The target is a PASTA domain-containing protein from Streptomyces. The site combines helical stretches, neighbouring loops and a bit of strand, and the binder is an antibody Fv. All structures and outcomes here are computed predictions, and none has been checked by experiment.

Target sequence: MRKGPILTLATVIALLALSQHAGKQTAELPDLHGMTLRRAQLTAREAGFRQLAGEDALGRHRVPLAGTHWTVCSQQPPPARHGITTLVTVRVVKTNERCPNPLTVGR

Starting design: VH: QVQLVQSGAEVKKPGASVKVSCKAFGYTFNDYPMHWVRQAPGQGLEWVGWIDDSPGFTNYAQKFQGRVTMTRDTSISTAYMELSRLRSDDTAVYYCAREVYFEGGDYAMDYWGQGTMVTVSS VL: DIQMTQSPSSVSASVGDRVTIACRASQSIGNDLNWYQQRPGKAPQLLIYAASNLHSGVPSRFSGSGSGTDFTLTINSLQPEDFATYYCQQNTDHPHTFGGGTKLEIK

In silico complex, binder last:
């Protein structure tokens, strides 16, 4: 039979476990391919992800400031459940620019 | 003083083409994209398309695909919009508008040209 | 394409009145909403960017609010120079669609 102190300890353990579980919270990351970078940012944020970064898919180190003018070629991590603190990275080109073959970029 | 000065009014027949110019003053032309927006008489604003600052990629609203071409001549700080196979419902004032970025990555069309009336009639 | 619905299409008000203009997006646009003022016979002018930020030189009687799909432009203490048509515009996705406009007539 549990005494009051044991119940209190079990409550503290449960609260610590809930705190640890909250820190490991996950969400479903959607497929961002073909979205504008700005749409991808909004979509990832609405899904619960804190950070999304856009990178120039052609390795030219262009900064995609106006995300509406950039199109997502690929993403990491892929669409699946991930921790909400995961940095989502998308590789982008200007709208109407051809997405690269992965084997030819950054080599 | 940022200023965009557009070419004068045009009267065209159906089937013709028109090329509107937009000359920029008071800023580094190559650092800013350009939008084109039209307004039919008594109507609202309609986005036609956009040309980036470098290297000059474009995107057009679907209804203008295949009829509009946007170009730039950086040596004279001038943007162009050419619309072909004109029809009467292309009658509108055509505006150029500079895109500006604000801190934090927000953007808008902060400076507009005075507009160019294009009238298409038989 | 994102549809932008403005209401009302027109409004009559007196100098000193408070006017609100609504704009609704067919999908979430975050805060990617701009407001433009067009006086009769003139080109549009930027009034508000990113839903709530006044452009340089815009009087403080103008304000914007909202996020997601529902946005409002408010004009406090109308002045004679506020007679114009007002347009909202989204810039999350191409094409950058405008609302149908709200014509403000001063009695």
């Amino acid at each position: 039979m549990r005494k009051g102190p044991i119940l209190t300890l079990a409550t503290v353990i449960a609260l610590l476990a809930l705190s640890q579980h909250a820190g490991k919270q996950t969400a479903e990351l959607p497929d961002l391919h073909g979205m504008t970078l700005r749409r991808a940012q909004l979509t990832a944020r609405e899904a619960g992800f804190r950070q999304l970064a856009g990178e120039d898919a052609l390795g030219r180190h262009r900064v995609p400031l106006a995300g509406t003018h950039w199109t997502v070629c690929s993403q990491q991590p892929p669409p699946a459940r991930h921790g909400i603190t995961t940095l989502v990275t998308v590789r982008v080109v200007k709208t109407n620019e051809r997405c690269p073959n992965p084997l030819t970029v950054g080599r | 003083q940022v200023q965009l000065v557009q070419s004068g009014a045009e009267v065209k027949k159906p089937g013709a083409s028109v090329k509107v110019s937009c000359k920029a003053f008071g800023y580094t032309f190559n650092d800013y994209p350009m939008h084109w927006v039209r307004q039919a008489p008594g109507q609202g604003l309609e986005w036609v398309g956009w040309i980036d600052d470098s290297p000059g990629f474009t995107n057009y609203a679907q209804k203008f695909q295949g009829r509009v071409t946007m170009t730039r001549d950086t040596s004279i700080s001038t943007a162009y919009m050419e619309l072909s196979r004109l029809r009467s419902d292309d009658t509108a004032v055509y505006y150029c508008a500079r895109e500006v970025y604000f801190e934090g990555g927000d953007y808008a069309m902060d400076y507009w040209g005075q507009g160019t009336m294009v009238t298409v009639s038989s | 394409d994102i549809q932008m619905t403005q209401s009302p299409s027109s409004v009559s008000a007196s100098v000193g009145d408070r006017v609100t203009i609504a704009c609704r997006a067919s999908q979430s646009i975050g805060n990617d909403l701009n407001w433009y003022q067009q006086r009769p016979g003139k080109a549009p002018q930027l009034l508000i960017y990113a839903a709530s930020n006044l452009h340089s030189g815009v009087p403080s009687r103008f304000s914007g609010s909202g996020s997601g799909t529902d946005f409002t432009l408010t004009i406090n203490s109308l002045q004679p120079e506020d007679f114009a048509t007002y347009y909202c515009q989204q810039n999350t996705d191409h094409p950058h669609t405008f609302g149908g406009g709200t014509k403000l007539e001063i009695k």

Numbering runs sequentially along each chain and follows no antibody scheme. In the starting model, the light chain faces target Thr36, Arg38, Arg39 and Glu46, while the heavy chain covers target Leu65, Ala66 and the stretch from Lys94 to Glu97. The chains meet over target Thr68 and His69. Each design is made from, and compared with, the best one so far, which I'll call the current lead.

The first design is light Gly30→Tyr, in CDR-L1, where the glycine only grazes target Leu42. The computed result is much weaker binding. The model cannot place the variant reliably, so there are no new contacts to inspect. Perhaps a large ring has no room beside the target helix, or the loop needs the backbone freedom of glycine.

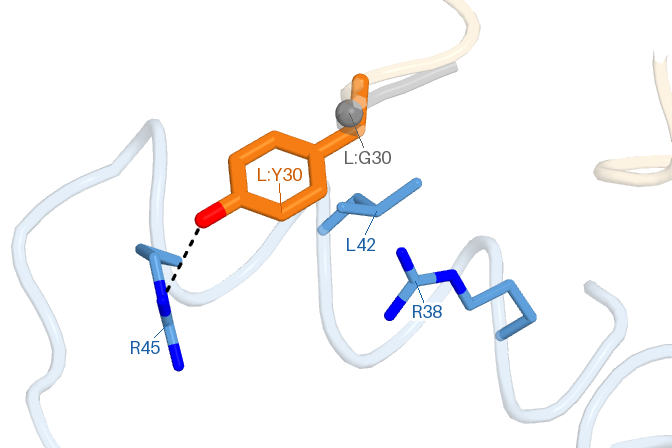
Light Gly30→Tyr near target Arg38, Leu42 and Arg45, with the old side chain in gray, the new one in orange and target residues in blue. Only one of the repeated predictions is pictured each time, with dashes for its possible hydrogen bonds; the text follows the consensus of the predictions, so the two can differ.

Next door is light Ile29→Tyr, replacing a side chain in slight contact with target Arg39 and Leu42. The model expects binding to fall steeply, and it finds no dependable docking. This position often points inward to support CDR-L1, so tyrosine may distort the loop.

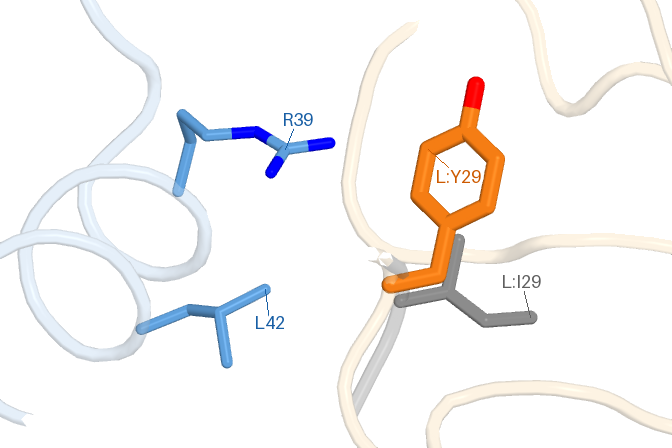
Light Ile29→Tyr beside target Arg39 and Leu42.

Heavy Phe57→Trp + heavy Tyr107→Gln changes two loops. Phe57 in CDR-H2 lies against target Lys94 and Glu97, and Tyr107 in CDR-H3 against target Ala66 and Thr68. The pair is predicted to strongly disfavor complex formation. No trustworthy complex emerges. Extra bulk at 57 or the missing ring at 107 could be responsible, and this design cannot separate them.

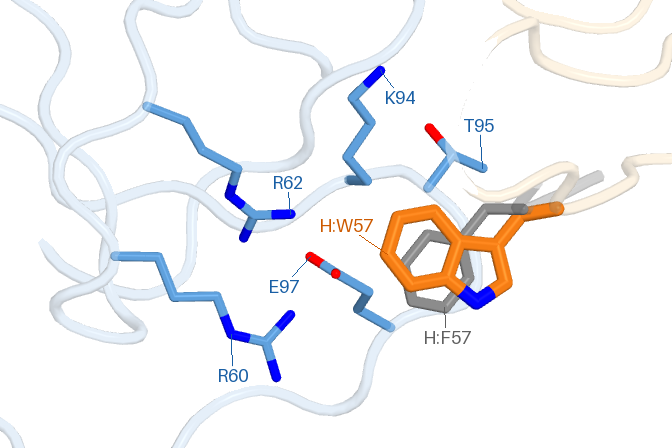
Heavy Phe57→Trp among target Arg60, Arg62, Lys94, Thr95 and Glu97.

Light His94→Leu, in CDR-L3, replaces a histidine that rests on target His69 and hydrogen bonds to it. Predicted binding strength is higher than for the starting design, so this becomes the current lead. The leucine sits against target Thr36 and Thr68 instead. Elsewhere, heavy Pro33 now meets target His69, heavy Trp50 reaches target Thr68, and heavy Asp53 forms a salt bridge with target Lys94.

Hydrogen bonds are also lost, from heavy Trp50 to target His69, light Asn31 to target Arg38, and the light Thr92 backbone to target Thr68. My reading is that leucine suits the threonine methyl groups and lets the heavy chain settle differently, which outweighs those losses.

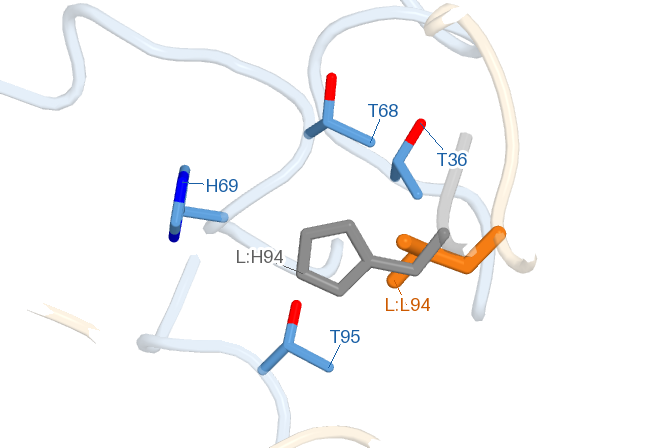
Light His94→Leu with target Thr36, Thr68, His69 and Thr95.

With light Leu94 carried forward, heavy Glu99→Ala shortens a CDR-H3 residue that touches target His69 and hydrogen bonds to it. This one is informative because it severely impairs predicted binding. The bound arrangement becomes uncertain. Alanine plausibly leaves both a gap and a histidine short of a polar partner.

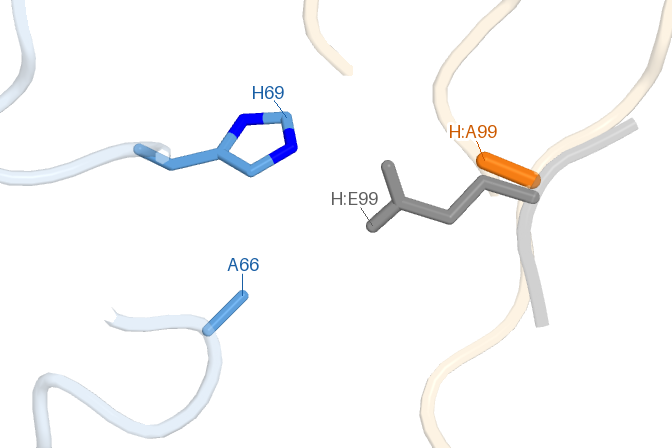
Heavy Glu99→Ala near target Ala66 and His69.

Heavy Glu99→Leu exchanges the same partner of target His69 for a larger nonpolar side chain. Under this replacement, modelled affinity moves sharply downward, again without a reliable structure. Leucine keeps much of glutamate's bulk, so the two results together suggest that the carboxylate matters more than filling the space.

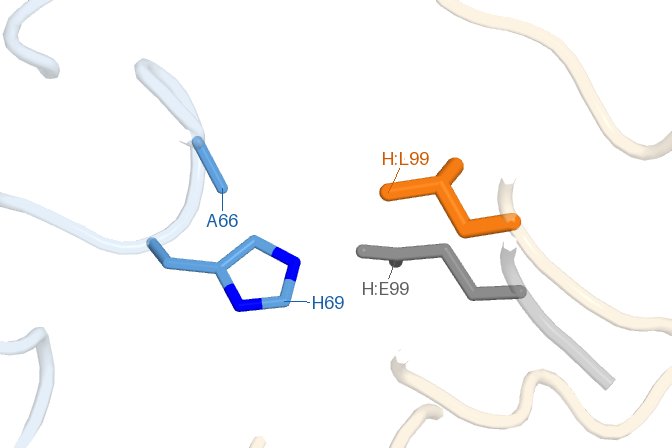
Heavy Glu99→Leu near target Ala66 and His69.

Heavy Trp50→Ser, in CDR-H2, replaces an indole lying against target Thr68 and His69. Binding is computed to be far weaker. Serine makes no lasting contact, and heavy Pro33, Asp53 and Tyr101 let go of target His69, Lys94 and Leu65, respectively. The large ring probably helps seat the surrounding heavy-chain loops as well as touching the target itself.

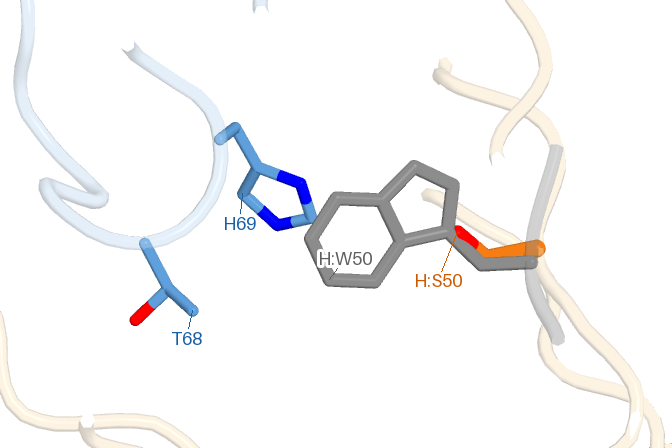
Heavy Trp50→Ser facing target Thr68 and His69.

Heavy Asn59→Leu alters a CDR-H2 residue that, in the current lead, only brushes target Thr95 and Asn96. The model expects binding to fall. Leucine does press against target His69 and Thr95, and light His96 gains a hydrogen bond to target His69. However, the contacts that heavy Pro33, Trp50 and Asp53 gained with light Leu94 disappear. A closer local fit seems to come at the neighbours' expense.

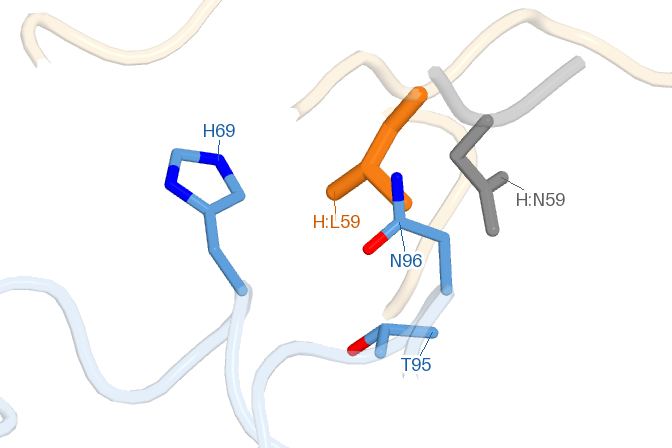
Heavy Asn59→Leu with target His69, Thr95 and Asn96.

Heavy Tyr107→Lys replaces a tyrosine that now both leans on target Thr68 and hydrogen bonds to it. By prediction, this heavily disfavors complex formation, and no clear binding mode remains. A flexible, charged chain is probably a poor substitute for a flat ring here. That fits the earlier design containing heavy Gln107, and this time the position is changed alone.

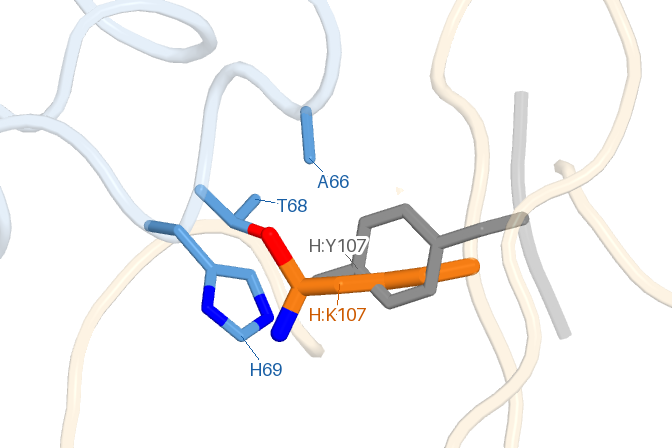
Heavy Tyr107→Lys beside target Ala66, Thr68 and His69.

Heavy Tyr101→Val changes another CDR-H3 aromatic, one that covers target Leu65 and Ala66. Modelled binding strength seems about level with the current lead, which stays in place. Valine only skims those residues, while light Asn31 regains its hydrogen bond to target Arg38. Either the ring contributes little or the regained bond offsets its loss.

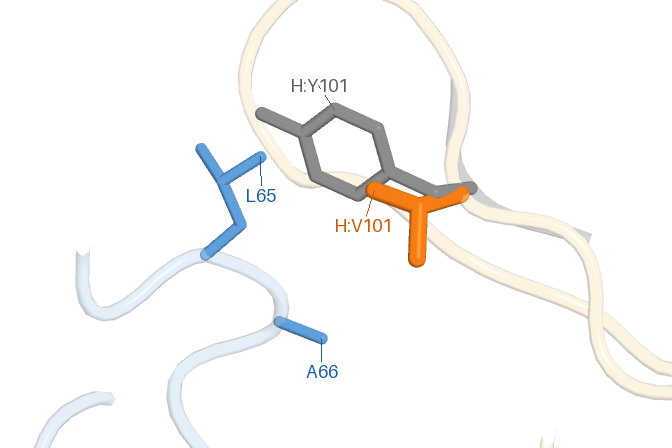
Heavy Tyr101→Val next to target Leu65 and Ala66.

Heavy Trp50→Thr returns to the indole over target Thr68 and His69. It makes a useful comparison because it impairs predicted binding, though less severely than serine. Threonine still touches target His69, but its contact with target Thr68 is missing, as is the light Asn91 backbone hydrogen bond to that residue. Its extra methyl group may preserve a little of what tryptophan supplies.

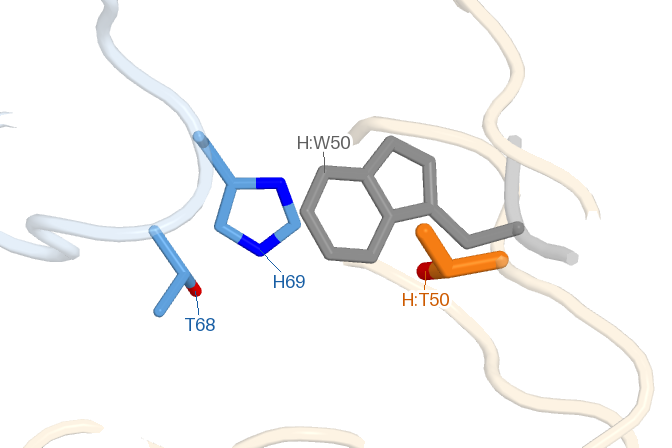
Heavy Trp50→Thr facing target Thr68 and His69.

Heavy Asn30→Thr is in CDR-H1, where the asparagine has no consistent contact with the target. Under this replacement, predicted affinity hardly moves, and the current lead is unchanged. Threonine does not engage the target either, which presumably explains the indifference.

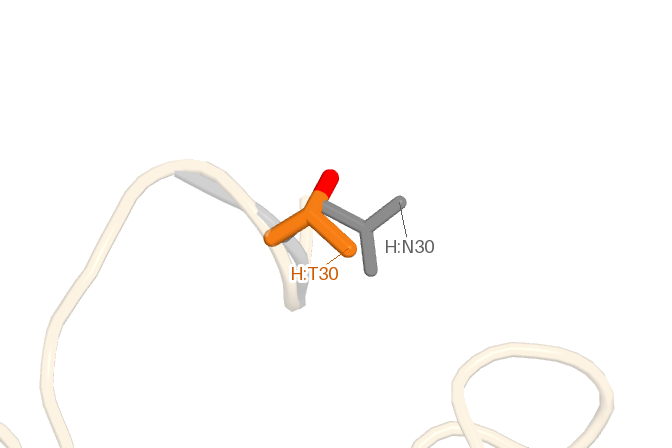
Heavy Asn30→Thr, with no target residue near enough to draw.

Heavy Pro55→Asp + light His96→Tyr pairs a CDR-H2 proline that has no stable target contact with a CDR-L3 histidine resting on target Thr68. The computation gives tighter binding, and both replacements enter the current lead. Tyr96 keeps the contact with target Thr68, while Asp55 has no steady partner in this model.

Around them, heavy Asp52 gains a hydrogen bond to target His69, heavy Tyr107 gains one to the target Thr68 backbone, and light Asp93 closes against target Arg39. Heavy Trp50 and Glu99 lose their packing with target Thr68 and His69, respectively, and the heavy Ser54 backbone loses its hydrogen bond to target Lys94. The benefit may come from this rearrangement, but neither replacement can be credited alone.

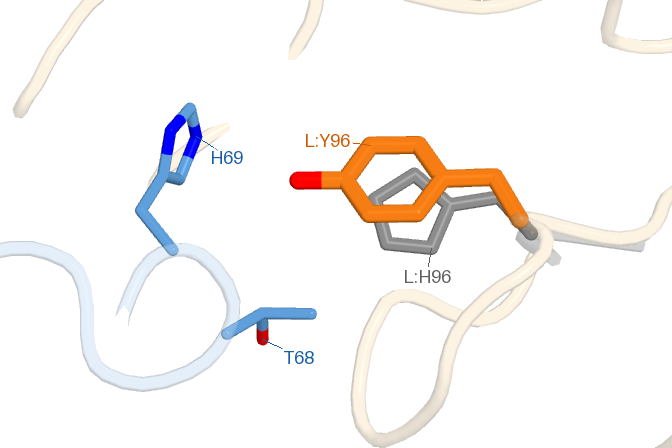
Light His96→Tyr beside target Thr68 and His69.

In heavy Gly105→Tyr + light Leu94→Phe, the CDR-H3 glycine just reaches target Leu65, and the leucine now sits against target Thr68 and Thr95. The model expects binding to drop a long way and gives no convincing complex. Both replacements add bulk, so crowding is plausible, but it could arise at either position.

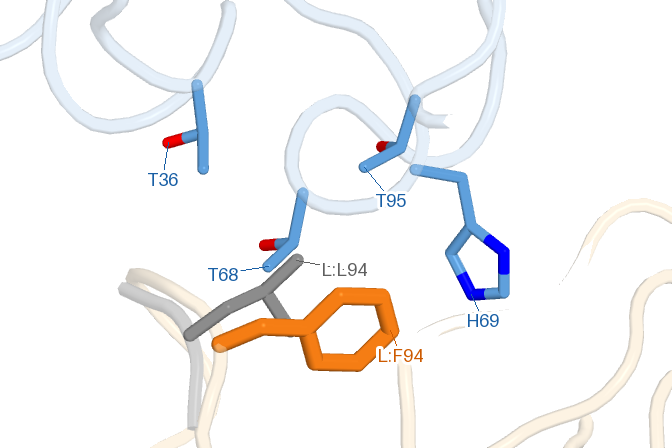
Light Leu94→Phe, laid onto the earlier design's pose, with target Thr36, Thr68, His69 and Thr95.

Light Thr92→Ile changes a CDR-L3 residue that lies along target Arg38 and Arg39 and hydrogen bonds through its backbone to target Thr36. In the model this favors complex formation, making it the current lead. Isoleucine keeps those contacts and also reaches target Leu42. Heavy Asp106 gains a salt bridge with target Arg38, and heavy Tyr107 a hydrogen bond to the target Gly67 backbone. The likely explanation is that the arginine stems and leucine offer a greasy patch, while the backbone bond has no need of threonine's hydroxyl.

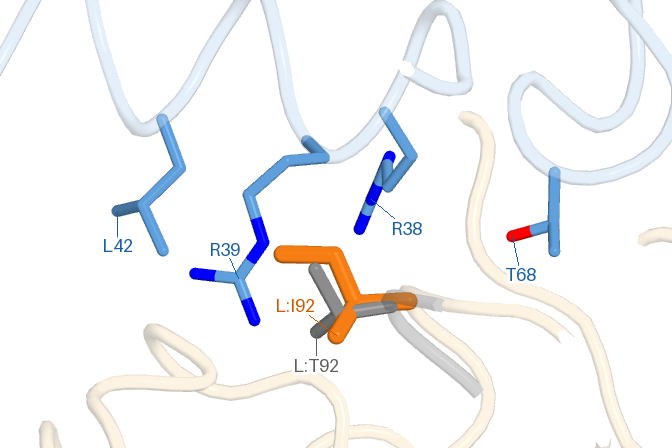
Light Thr92→Ile among target Arg38, Arg39, Leu42 and Thr68.

Heavy Phe57→Asn + light Asp93→Tyr replaces the ring against target Lys94 and Glu97, along with the aspartate that touches target Arg39 and forms a salt bridge with it. Predicted binding strength is far lower than for the current lead, and the model cannot settle on a placement. Losing the aromatic surface, the charge pairing or both could account for it.

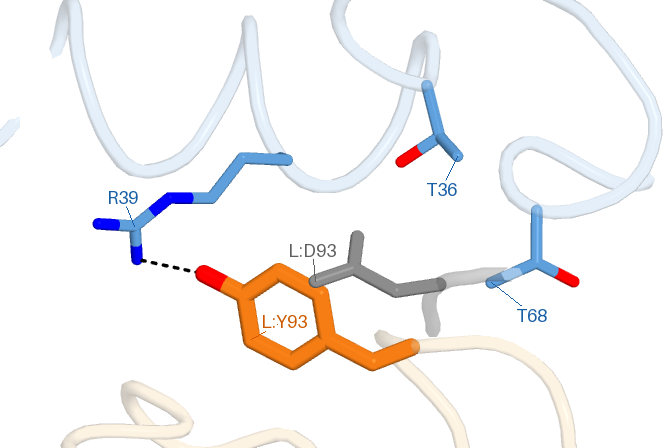
Light Asp93→Tyr near target Thr36, Arg39 and Thr68.

The best design overall is heavy Pro55→Asp + light Thr92→Ile + light His94→Leu + light His96→Tyr. It is predicted to bind far better than the start, with a confidently modelled interface. In this model heavy Asp55 also forms a salt bridge with target Arg62, a contact not seen when it was introduced.

Final design: VH: QVQLVQSGAEVKKPGASVKVSCKAFGYTFNDYPMHWVRQAPGQGLEWVGWIDDSDGFTNYAQKFQGRVTMTRDTSISTAYMELSRLRSDDTAVYYCAREVYFEGGDYAMDYWGQGTMVTVSS VL: DIQMTQSPSSVSASVGDRVTIACRASQSIGNDLNWYQQRPGKAPQLLIYAASNLHSGVPSRFSGSGSGTDFTLTINSLQPEDFATYYCQQNIDLPYTFGGGTKLEIK

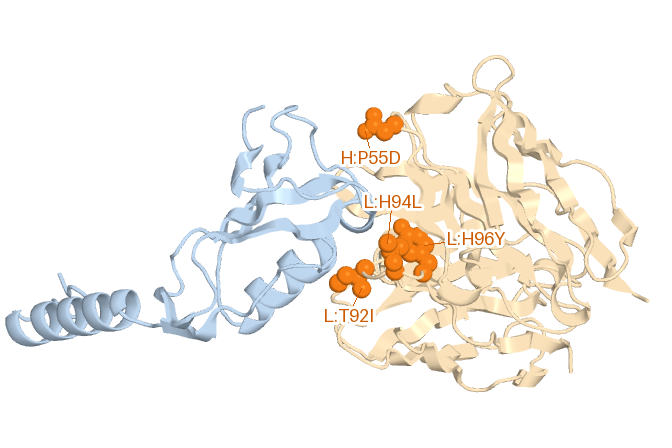
The whole final complex, with the target in pale blue, the binder in pale orange and side chains that differ from the start as orange spheres.

For this target, the predictions favor a close fit around target Thr68 and His69. That means large aromatics at heavy 50 and 107, a hydrogen-bonding glutamate at heavy 99, and leucine over histidine at light 94. Tyrosine at light 96 fits too, though its support comes only in combination with heavy Asp55.

On either side, they favor acids facing the target's basic residues: light Asp32 and heavy Asp106 at Arg38, light Asp93 at Arg39, and heavy Asp52 and Asp53 at Lys94. These rest on modelled contacts, since none is replaced alone. The same target residues also accept nonpolar packing, from isoleucine at light 92 and phenylalanine at heavy 57.

Heavy 30 and 101 tolerate the replacements tried. The predictions argue against tyrosine at light 29 or 30, small side chains at heavy 50, leucine at heavy 59, nonpolar residues at heavy 99 and lysine at heavy 107.